The target is a bacterial phage head-tail adapter protein.

Target sequence: MVNLDIQSIANEIDYYGTSVTVTEILDKTYSDWGDASYSTQNVTKTAFVQVLSQEDELVKEGIFQSGDKIFWFKGNESGIVRGNRIYHDSKWYEIVEVINHDVAGTTFIIEARAKKI

Starting minibinder: GIKIKEFKVPKSELKGIVPSEDDKEPAHPLPFASEDKNGNIYIYVLIKHKKKIKRVRLLLAKNVEVKAIDAKLEDKNLVITVKYEELPSQ

Predicted complex (target, then binder):
Amino acid sequence: MVNLDIQSIANEIDYYGTSVTVTEILDKTYSDWGDASYSTQNVTKTAFVQVLSQEDELVKEGIFQSGDKIFWFKGNESGIVRGNRIYHDSKWYEIVEVINHDVAGTTFIIEARAKKI
Amino acid sequence: GIKIKEFKVPKSELKGIVPSEDDKEPAHPLPFASEDKNGNIYIYVLIKHKKKIKRVRLLLAKNVEVKAIDAKLEDKNLVITVKYEELPSQ
Repeated sequence: MVNLDIQSIANEIDYYGTSVTVTEILDKTYSDWGDASYSTQNVTKTAFVQVLSQEDELVKEGIFQSGDKIFWFKGNESGIVRGNRIYHDSKWYEIVEVINHDVAGTTFIIEARAKKI
Repeated sequence: GIKIKEFKVPKSELKGIVPSEDDKEPAHPLPFASEDKNGNIYIYVLIKHKKKIKRVRLLLAKNVEVKAIDAKLEDKNLVITVKYEELPSQ
């Protein structure tokens, strides 16, 4: 029996998950000429990686394509937000939707839906 | 009181997850609960086998508190047992 708690889920993801690199956008700065510049940080995180296929409802609905991915992160993981990028299996993905799976304000796992770039 | 609900998901619906005879790595079910914007409580099970993940999503009920979830891969089914308690409605 698996108890419903954050640490139990985090332990499973840490033990069975795969390392991915998340590129986090940190700051936006402007030059004296008004050009925007972004600083980024690459952080290695552990995730369950789900490859979407033609059989997945998200692909059937036309929202995603075969080969896009869902990355499942620990509920307390930082930096999992729309617009950040994930490197896995020699390919880049952009996070386009984040679902925090929570009950009563506690997030147990984060679902990051990402499109292949 | 505590209520118990059991879901049985046939392994035929979990194609590509069942370990082969040549594969010594077991499939690992990871259950959790998630509440949608309308207060519906869903039970998810992520089933990881090697590099593949299959997601199972099941509606439990509205306005409940989940106490425990058990998920086991048996001979023919994924068996999910949920202990929960009904919350007072408003």

All structures and binding changes here are predictions, with each variant judged on its modelled interface rather than by experiment.

L46Q underperforms the starting design, the initial reference, by a wide margin in silico. Leu46, on the binder's third strand, rests against the target's Phe48 and Trp72. The variant cannot be placed reliably on the target, probably because a polar amide is a poor substitute for a hydrocarbon side chain against these aromatic rings.

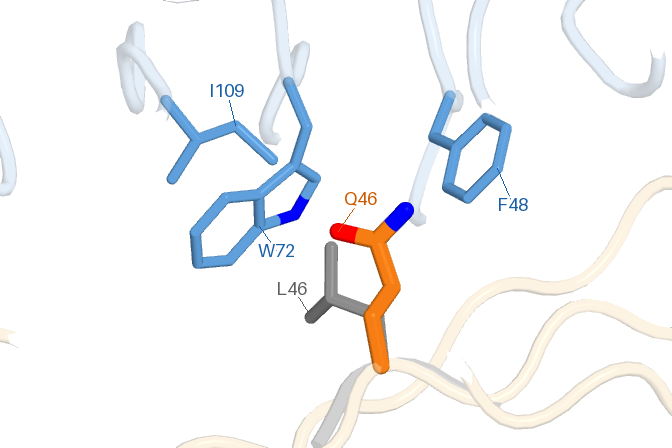
L46Q overlaid on the reference pose, with the old side chain gray, the new one orange, and the target's Phe48, Trp72 and Ile109 blue. Only one of the repeated predictions is pictured each time, with dashes for its possible hydrogen bonds; a bond that most other predictions lack is treated as absent in the text.

E35G/I53K brings a large predicted loss and leaves the binding mode uncertain. In the reference, Glu35 on binder strand 2 forms a backbone hydrogen bond with the target's Asp102 and touches its Val103, while Ile53 on strand 4 lies against target Phe48, Val49 and Gln50. Glycine may loosen the strand, and lysine puts a charge on a largely nonpolar patch. Either could be responsible.

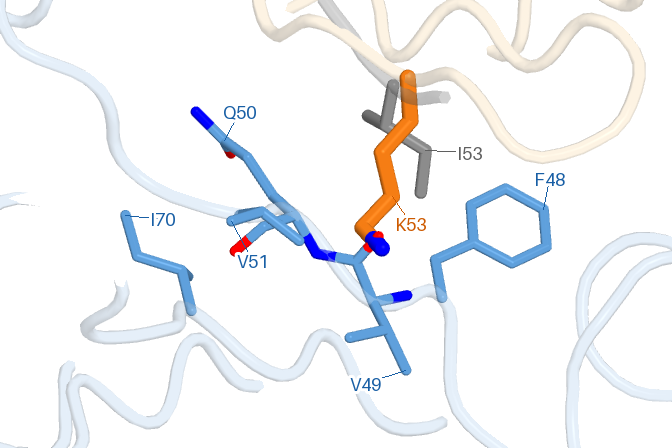
I53K overlaid on the reference pose, near target Phe48, Val49 and Gln50.

With K48P, the design does far worse in silico. The binder's Lys48, on strand 3, hydrogen bonds to the backbone of target Tyr16 and leans on both that residue and target Phe48. Proline has neither the reach nor the donor group for this role, and it tends to disrupt strands, which may be why no dependable pose emerges.

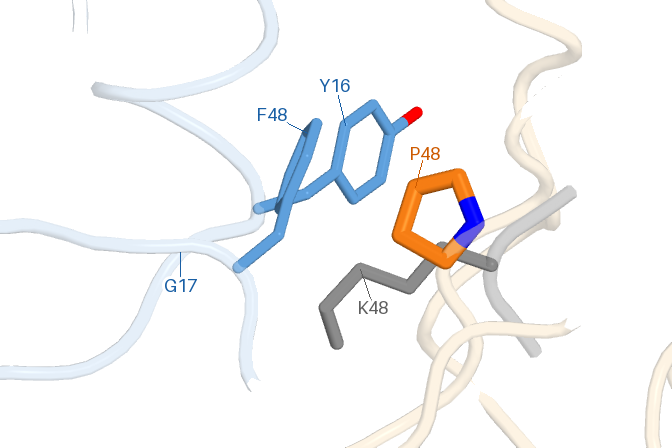
K48P beside the target's Tyr16, Gly17 and Phe48.

L46Q/K48L also produces a steep predicted loss, without a well-defined complex. Leucine at binder position 48 could offer nonpolar contact, but it cannot reproduce lysine's hydrogen bond to target Tyr16. Since L46Q is already damaging alone, the variant shows only that K48L does not rescue it.

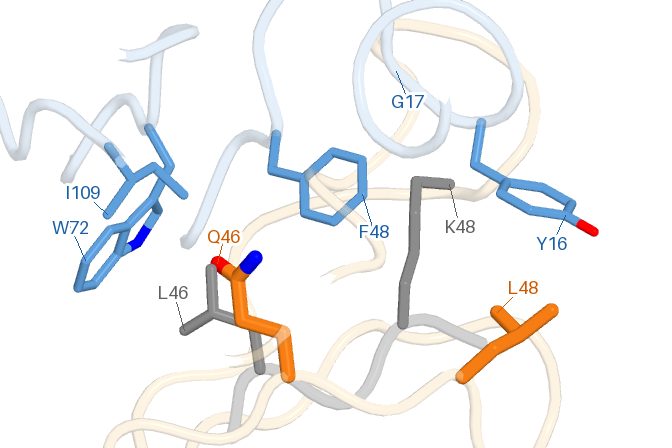
L46Q/K48L overlaid on the reference pose, near target Tyr16, Phe48 and Trp72.

A68F falls far below the reference in silico. Ala68, on binder strand 5, only grazes the target's Met1, and the phenylalanine variant has no trustworthy pose. The original contacts do not explain this, although a large ring might crowd the target's N-terminus or the binder's own fold.

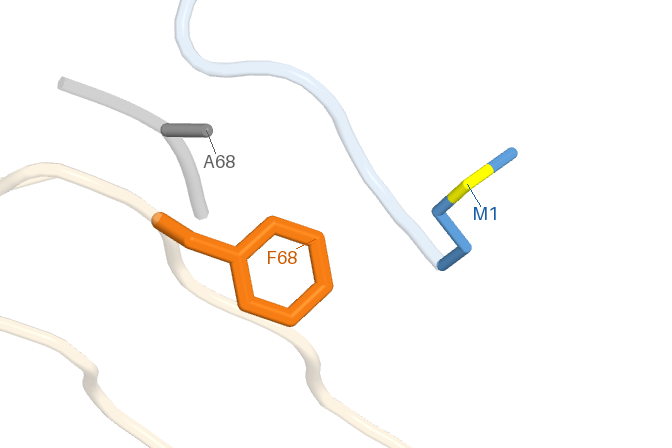
A68F next to the target's Met1.

E35Q/R55K yields a large predicted gain and becomes the reference. Binder Gln35 keeps the backbone hydrogen bond to target Asp102 and the contact with Val103. On strand 4, Lys55 lies against target Trp72 as arginine did, still close to the like-charged Arg113 of the target. These unchanged contacts do not account for the gain. Removing a negative charge near Asp102 could help, as could replacing arginine's broad guanidinium group, but neither change is tested alone.

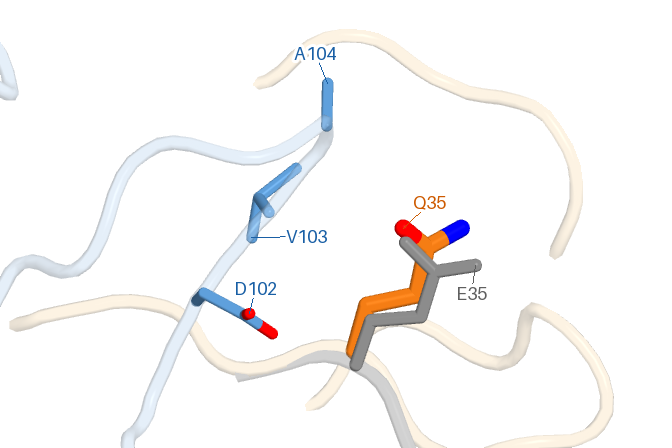
E35Q beside target Asp102, Val103 and Ala104.

Q35H underperforms this new reference badly in silico, and its placement is unresolved. The binder's Gln35 pairs with target Asp102 through the backbone, which histidine could in principle also do. The side chain therefore seems to matter, with a rigid ring perhaps fitting less well beside target Val103 than a flexible amide.

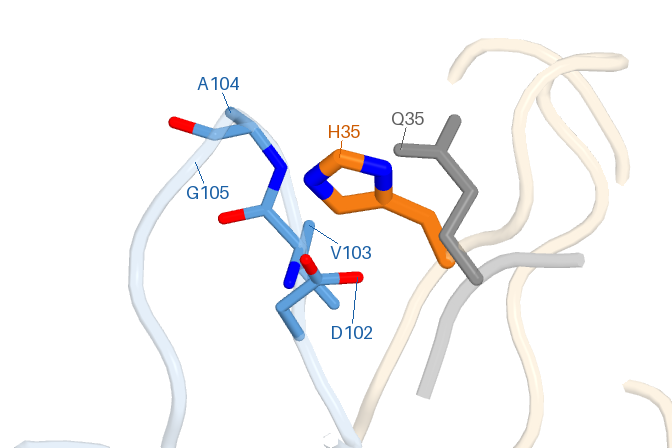
Q35H overlaid on the reference pose, alongside target Asp102 through Gly105.

For F32L, the predicted loss is large. Phe32 on binder strand 2 sits among the target's Trp72, His101 and Ile109, and with leucine there the model finds no convincing arrangement. Leucine is hydrophobic too, so the site probably needs the size and flat face of an aromatic ring.

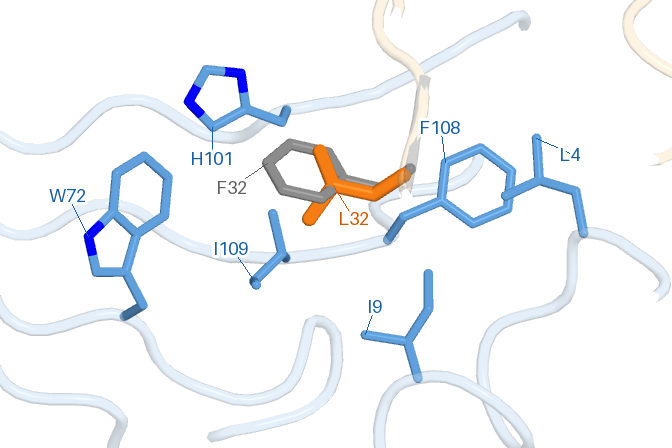
F32L overlaid on the reference pose, among target residues including Trp72, His101 and Ile109.

A33P outperforms the reference in silico and is carried forward. Ala33, on binder strand 2, only brushes the target's Leu4, His101, Val103 and Phe108, whereas proline settles against Leu4, Val103 and Phe108. Its ring appears to fill a hydrophobic hollow and may also stiffen the backbone. Proline often disturbs strands, but it can suit a position with the right backbone geometry.

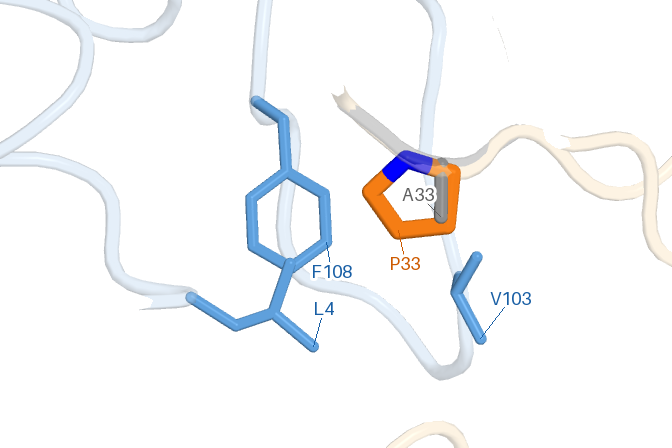
A33P with the target's Leu4, Val103 and Phe108.

K55M causes a major predicted loss, with no reliable pose. The binder's Lys55 rests on target Trp72 near Arg113. Methionine preserves a long, flexible chain and removes the like charge, so it might seem a good fit. The result suggests that the amine is useful, perhaps through attraction to the tryptophan ring or to the target's nearby Glu111, though neither interaction is established.

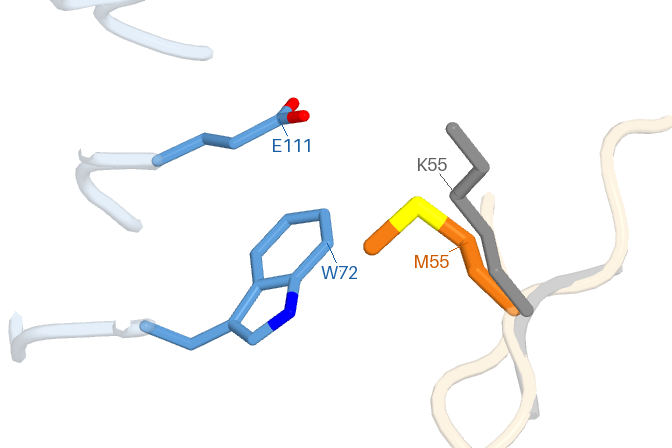
K55M overlaid on the reference pose, near target Trp72 and Glu111.

F32M/S34D trails the reference by a long way in silico, and the complex is again poorly defined. It removes the binder's Phe32 ring from among target Trp72, His101 and Ile109, along with the Ser34 hydroxyl on the same strand. Ser34 hydrogen bonds to target His101, and aspartate would bring a negative charge toward the neighbouring Asp102. Either change could plausibly cause the loss.

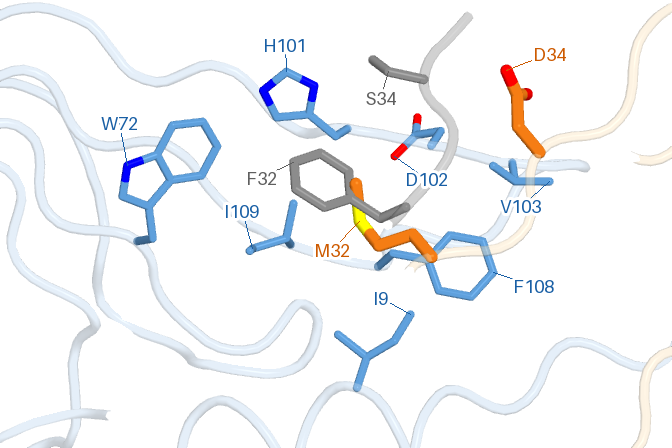
F32M/S34D amid target residues including Trp72, His101, Asp102 and Ile109.

K67L leaves predicted binding essentially unchanged, so the reference stays. Lysine and leucine at this position on binder strand 5 both make only glancing contact with target Leu4. Elsewhere, binder Leu46 gains contact with target Phe48 while binder Ile69 loses contact with Leu4. Added hydrophobicity seems to offer little where a side chain scarcely reaches the target.

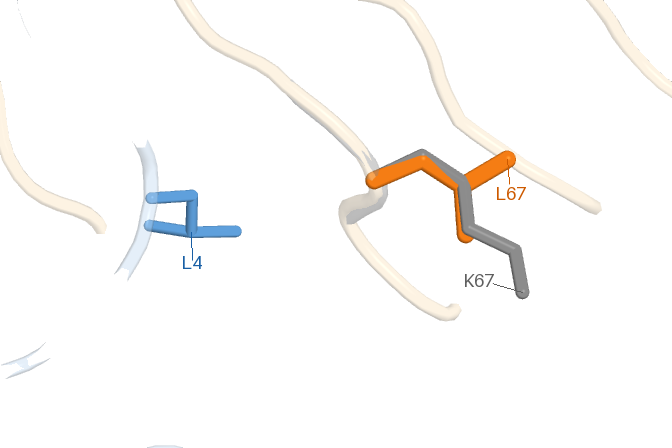
K67L near the target's Leu4.

Q35N/I53N results in a heavy predicted loss. The shorter binder Asn35 retains the backbone bond to target Asp102 but no longer rests on Val103. Asn53 still meets target Phe48, Val49 and Gln50, and adds a hydrogen bond to the Val49 backbone. Binder Leu46 gains contact with Phe48, while binder Leu30 loses target Ile9. The new hydrogen bond may not repay the lost packing and the cost of burying an amide, but the two changes cannot be separated.

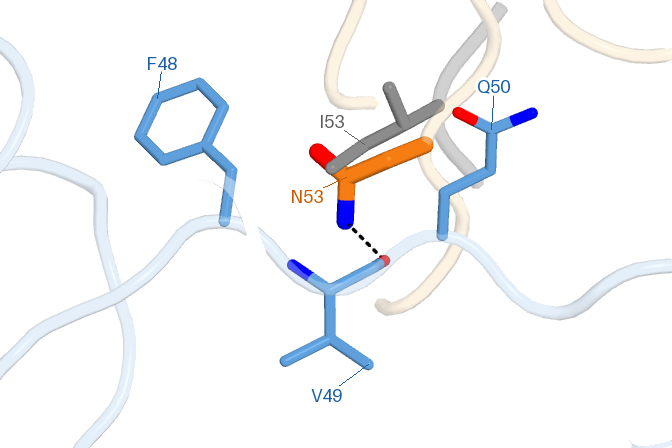
I53N against target Phe48, Val49 and Gln50.

F32L/Q35H underperforms sharply in silico. It gives up both the binder's aromatic contact with target Trp72, His101 and Ile109 and its glutamine beside target Val103, and no credible pose results. Each change was harmful alone, and combining them in a design that now carries Pro33 brings no recovery.

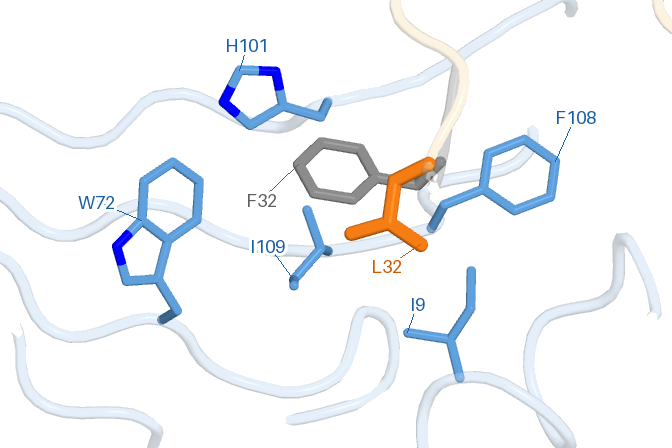
F32L overlaid on the reference pose, near target Trp72, His101 and Ile109.

I17V/I53V gives a predicted gain and takes over as the reference. Binder position 17 lies in a loop with no consistent target contact before or after. Val53 keeps isoleucine's contacts with target Phe48, Val49 and Gln50. Nearby, binder Leu46 picks up target Phe48, and binder Lys48 recovers the hydrogen bond to the Tyr16 backbone seen in the starting design. A smaller branched side chain at 53 may let the sheet seat better, although a contribution from I17V cannot be excluded.

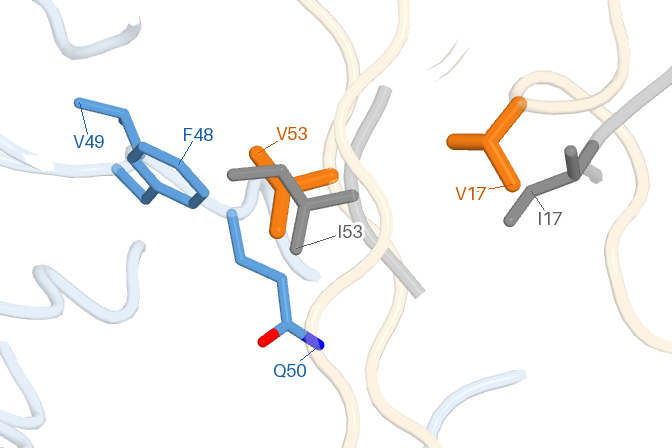
I17V/I53V, with the target's Phe48, Val49 and Gln50 drawn.

I69L performs on a par with the reference in silico and is not kept. Ile69 on binder strand 5 lies against target Leu4, whereas Leu69 instead makes a backbone hydrogen bond with target Val2. This edge of the interface appears able to trade one interaction for another.

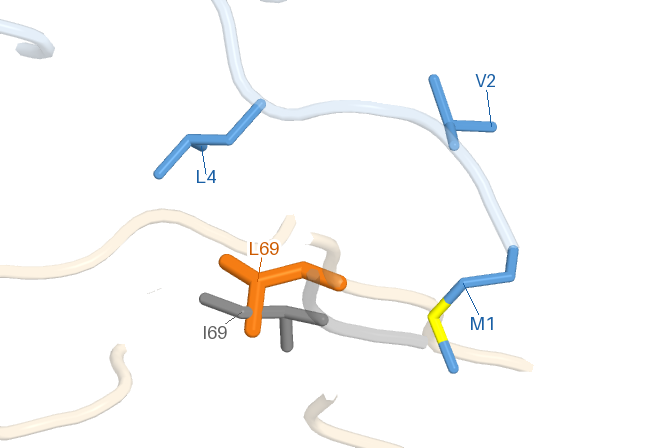
I69L beside target Met1, Val2 and Leu4.

P33A/K55F leads to a large predicted loss, and the binder adopts a different pose. Its Pro33 sat against target Leu4, Val103 and Phe108, but Ala33 just skims Val49 and Gln50. Phe55 leaves target Trp72, forming a backbone hydrogen bond with Leu4 and contacting Leu4, Ile9 and Ile109. These new contacts belong to a less favorable arrangement. Undoing the helpful proline probably contributes, and the loss of lysine may too, as K55M suggests.

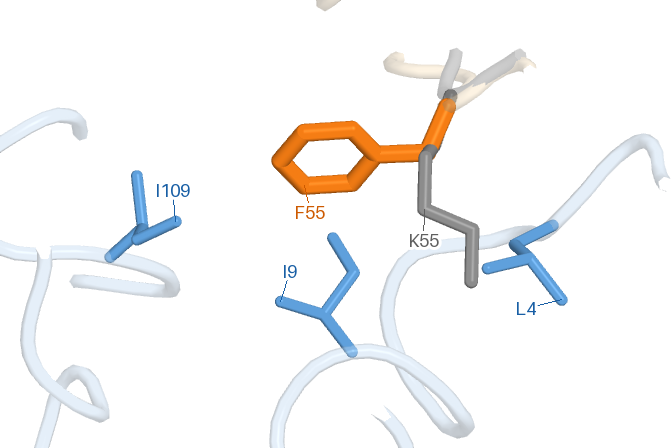
K55F near target Leu4, Ile9 and Ile109, with the earlier binder overlaid on the new pose.

S34W lands well below the reference in silico, a large loss. Tryptophan on binder strand 2 still touches target His101 but lacks serine's hydrogen bond to it. Binder Ile41 also loses contact with target Val103, and binder Lys54 loses its salt bridge to target Glu55. The bulky ring probably shifts the binder enough to disturb interactions well beyond its own site.

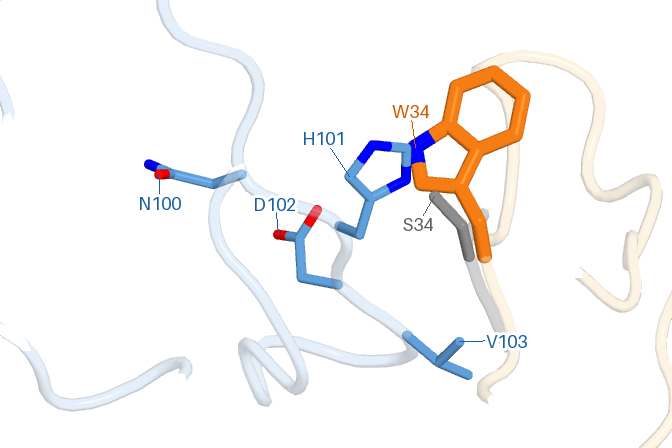
S34W alongside target Asn100, His101, Asp102 and Val103.

The best design overall carries I17V/A33P/E35Q/I53V/R55K. It far outperforms the starting design in silico, and its interface is predicted with confidence.

Final minibinder: GIKIKEFKVPKSELKGVVPSEDDKEPAHPLPFPSQDKNGNIYIYVLIKHKKKVKKVRLLLAKNVEVKAIDAKLEDKNLVITVKYEELPSQ

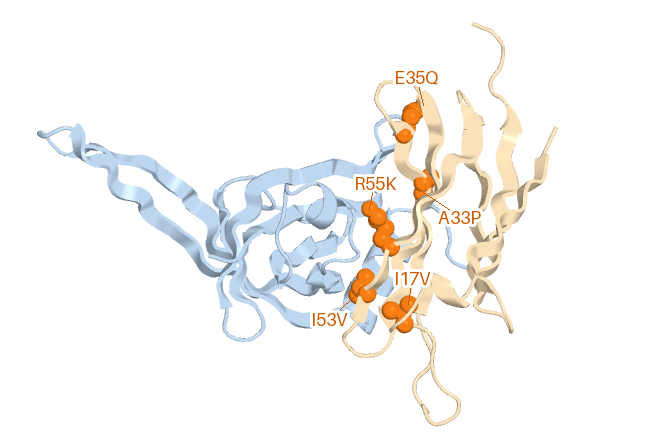
The final complex, with the target pale blue, the binder pale orange, and side chains that differ from the start as orange spheres.

The predictions favor a binder whose second strand fits closely along the target's His101 to Val103. That means an aromatic Phe32 among target Trp72, His101 and Ile109, and a compact Pro33 against target Leu4, Val103 and Phe108. It also means a small Ser34 that hydrogen bonds to His101, and Gln35, which pairs with the Asp102 backbone while reaching Val103.

Around the target's Phe48 and Trp72, the model prefers nonpolar binder residues, with leucine at 46 and a small branched side chain such as valine at 53. Lysines flank them, at 48 to reach the target's Tyr16 backbone and at 55 to lie against Trp72. The binder's His28 and Leu30 cover the target helix from Ile9 to Tyr16, and its Lys54 pairs with target Glu55, though these positions were never varied.

Binder positions 67 and 69 tolerate leucine without predicted benefit. The predictions argue against polar residues at 46 and probably 53, nonaromatic replacements at 32, bulky rings at 34 or 68, histidine at 35, proline at 48, and hydrophobic substitutes for Lys55.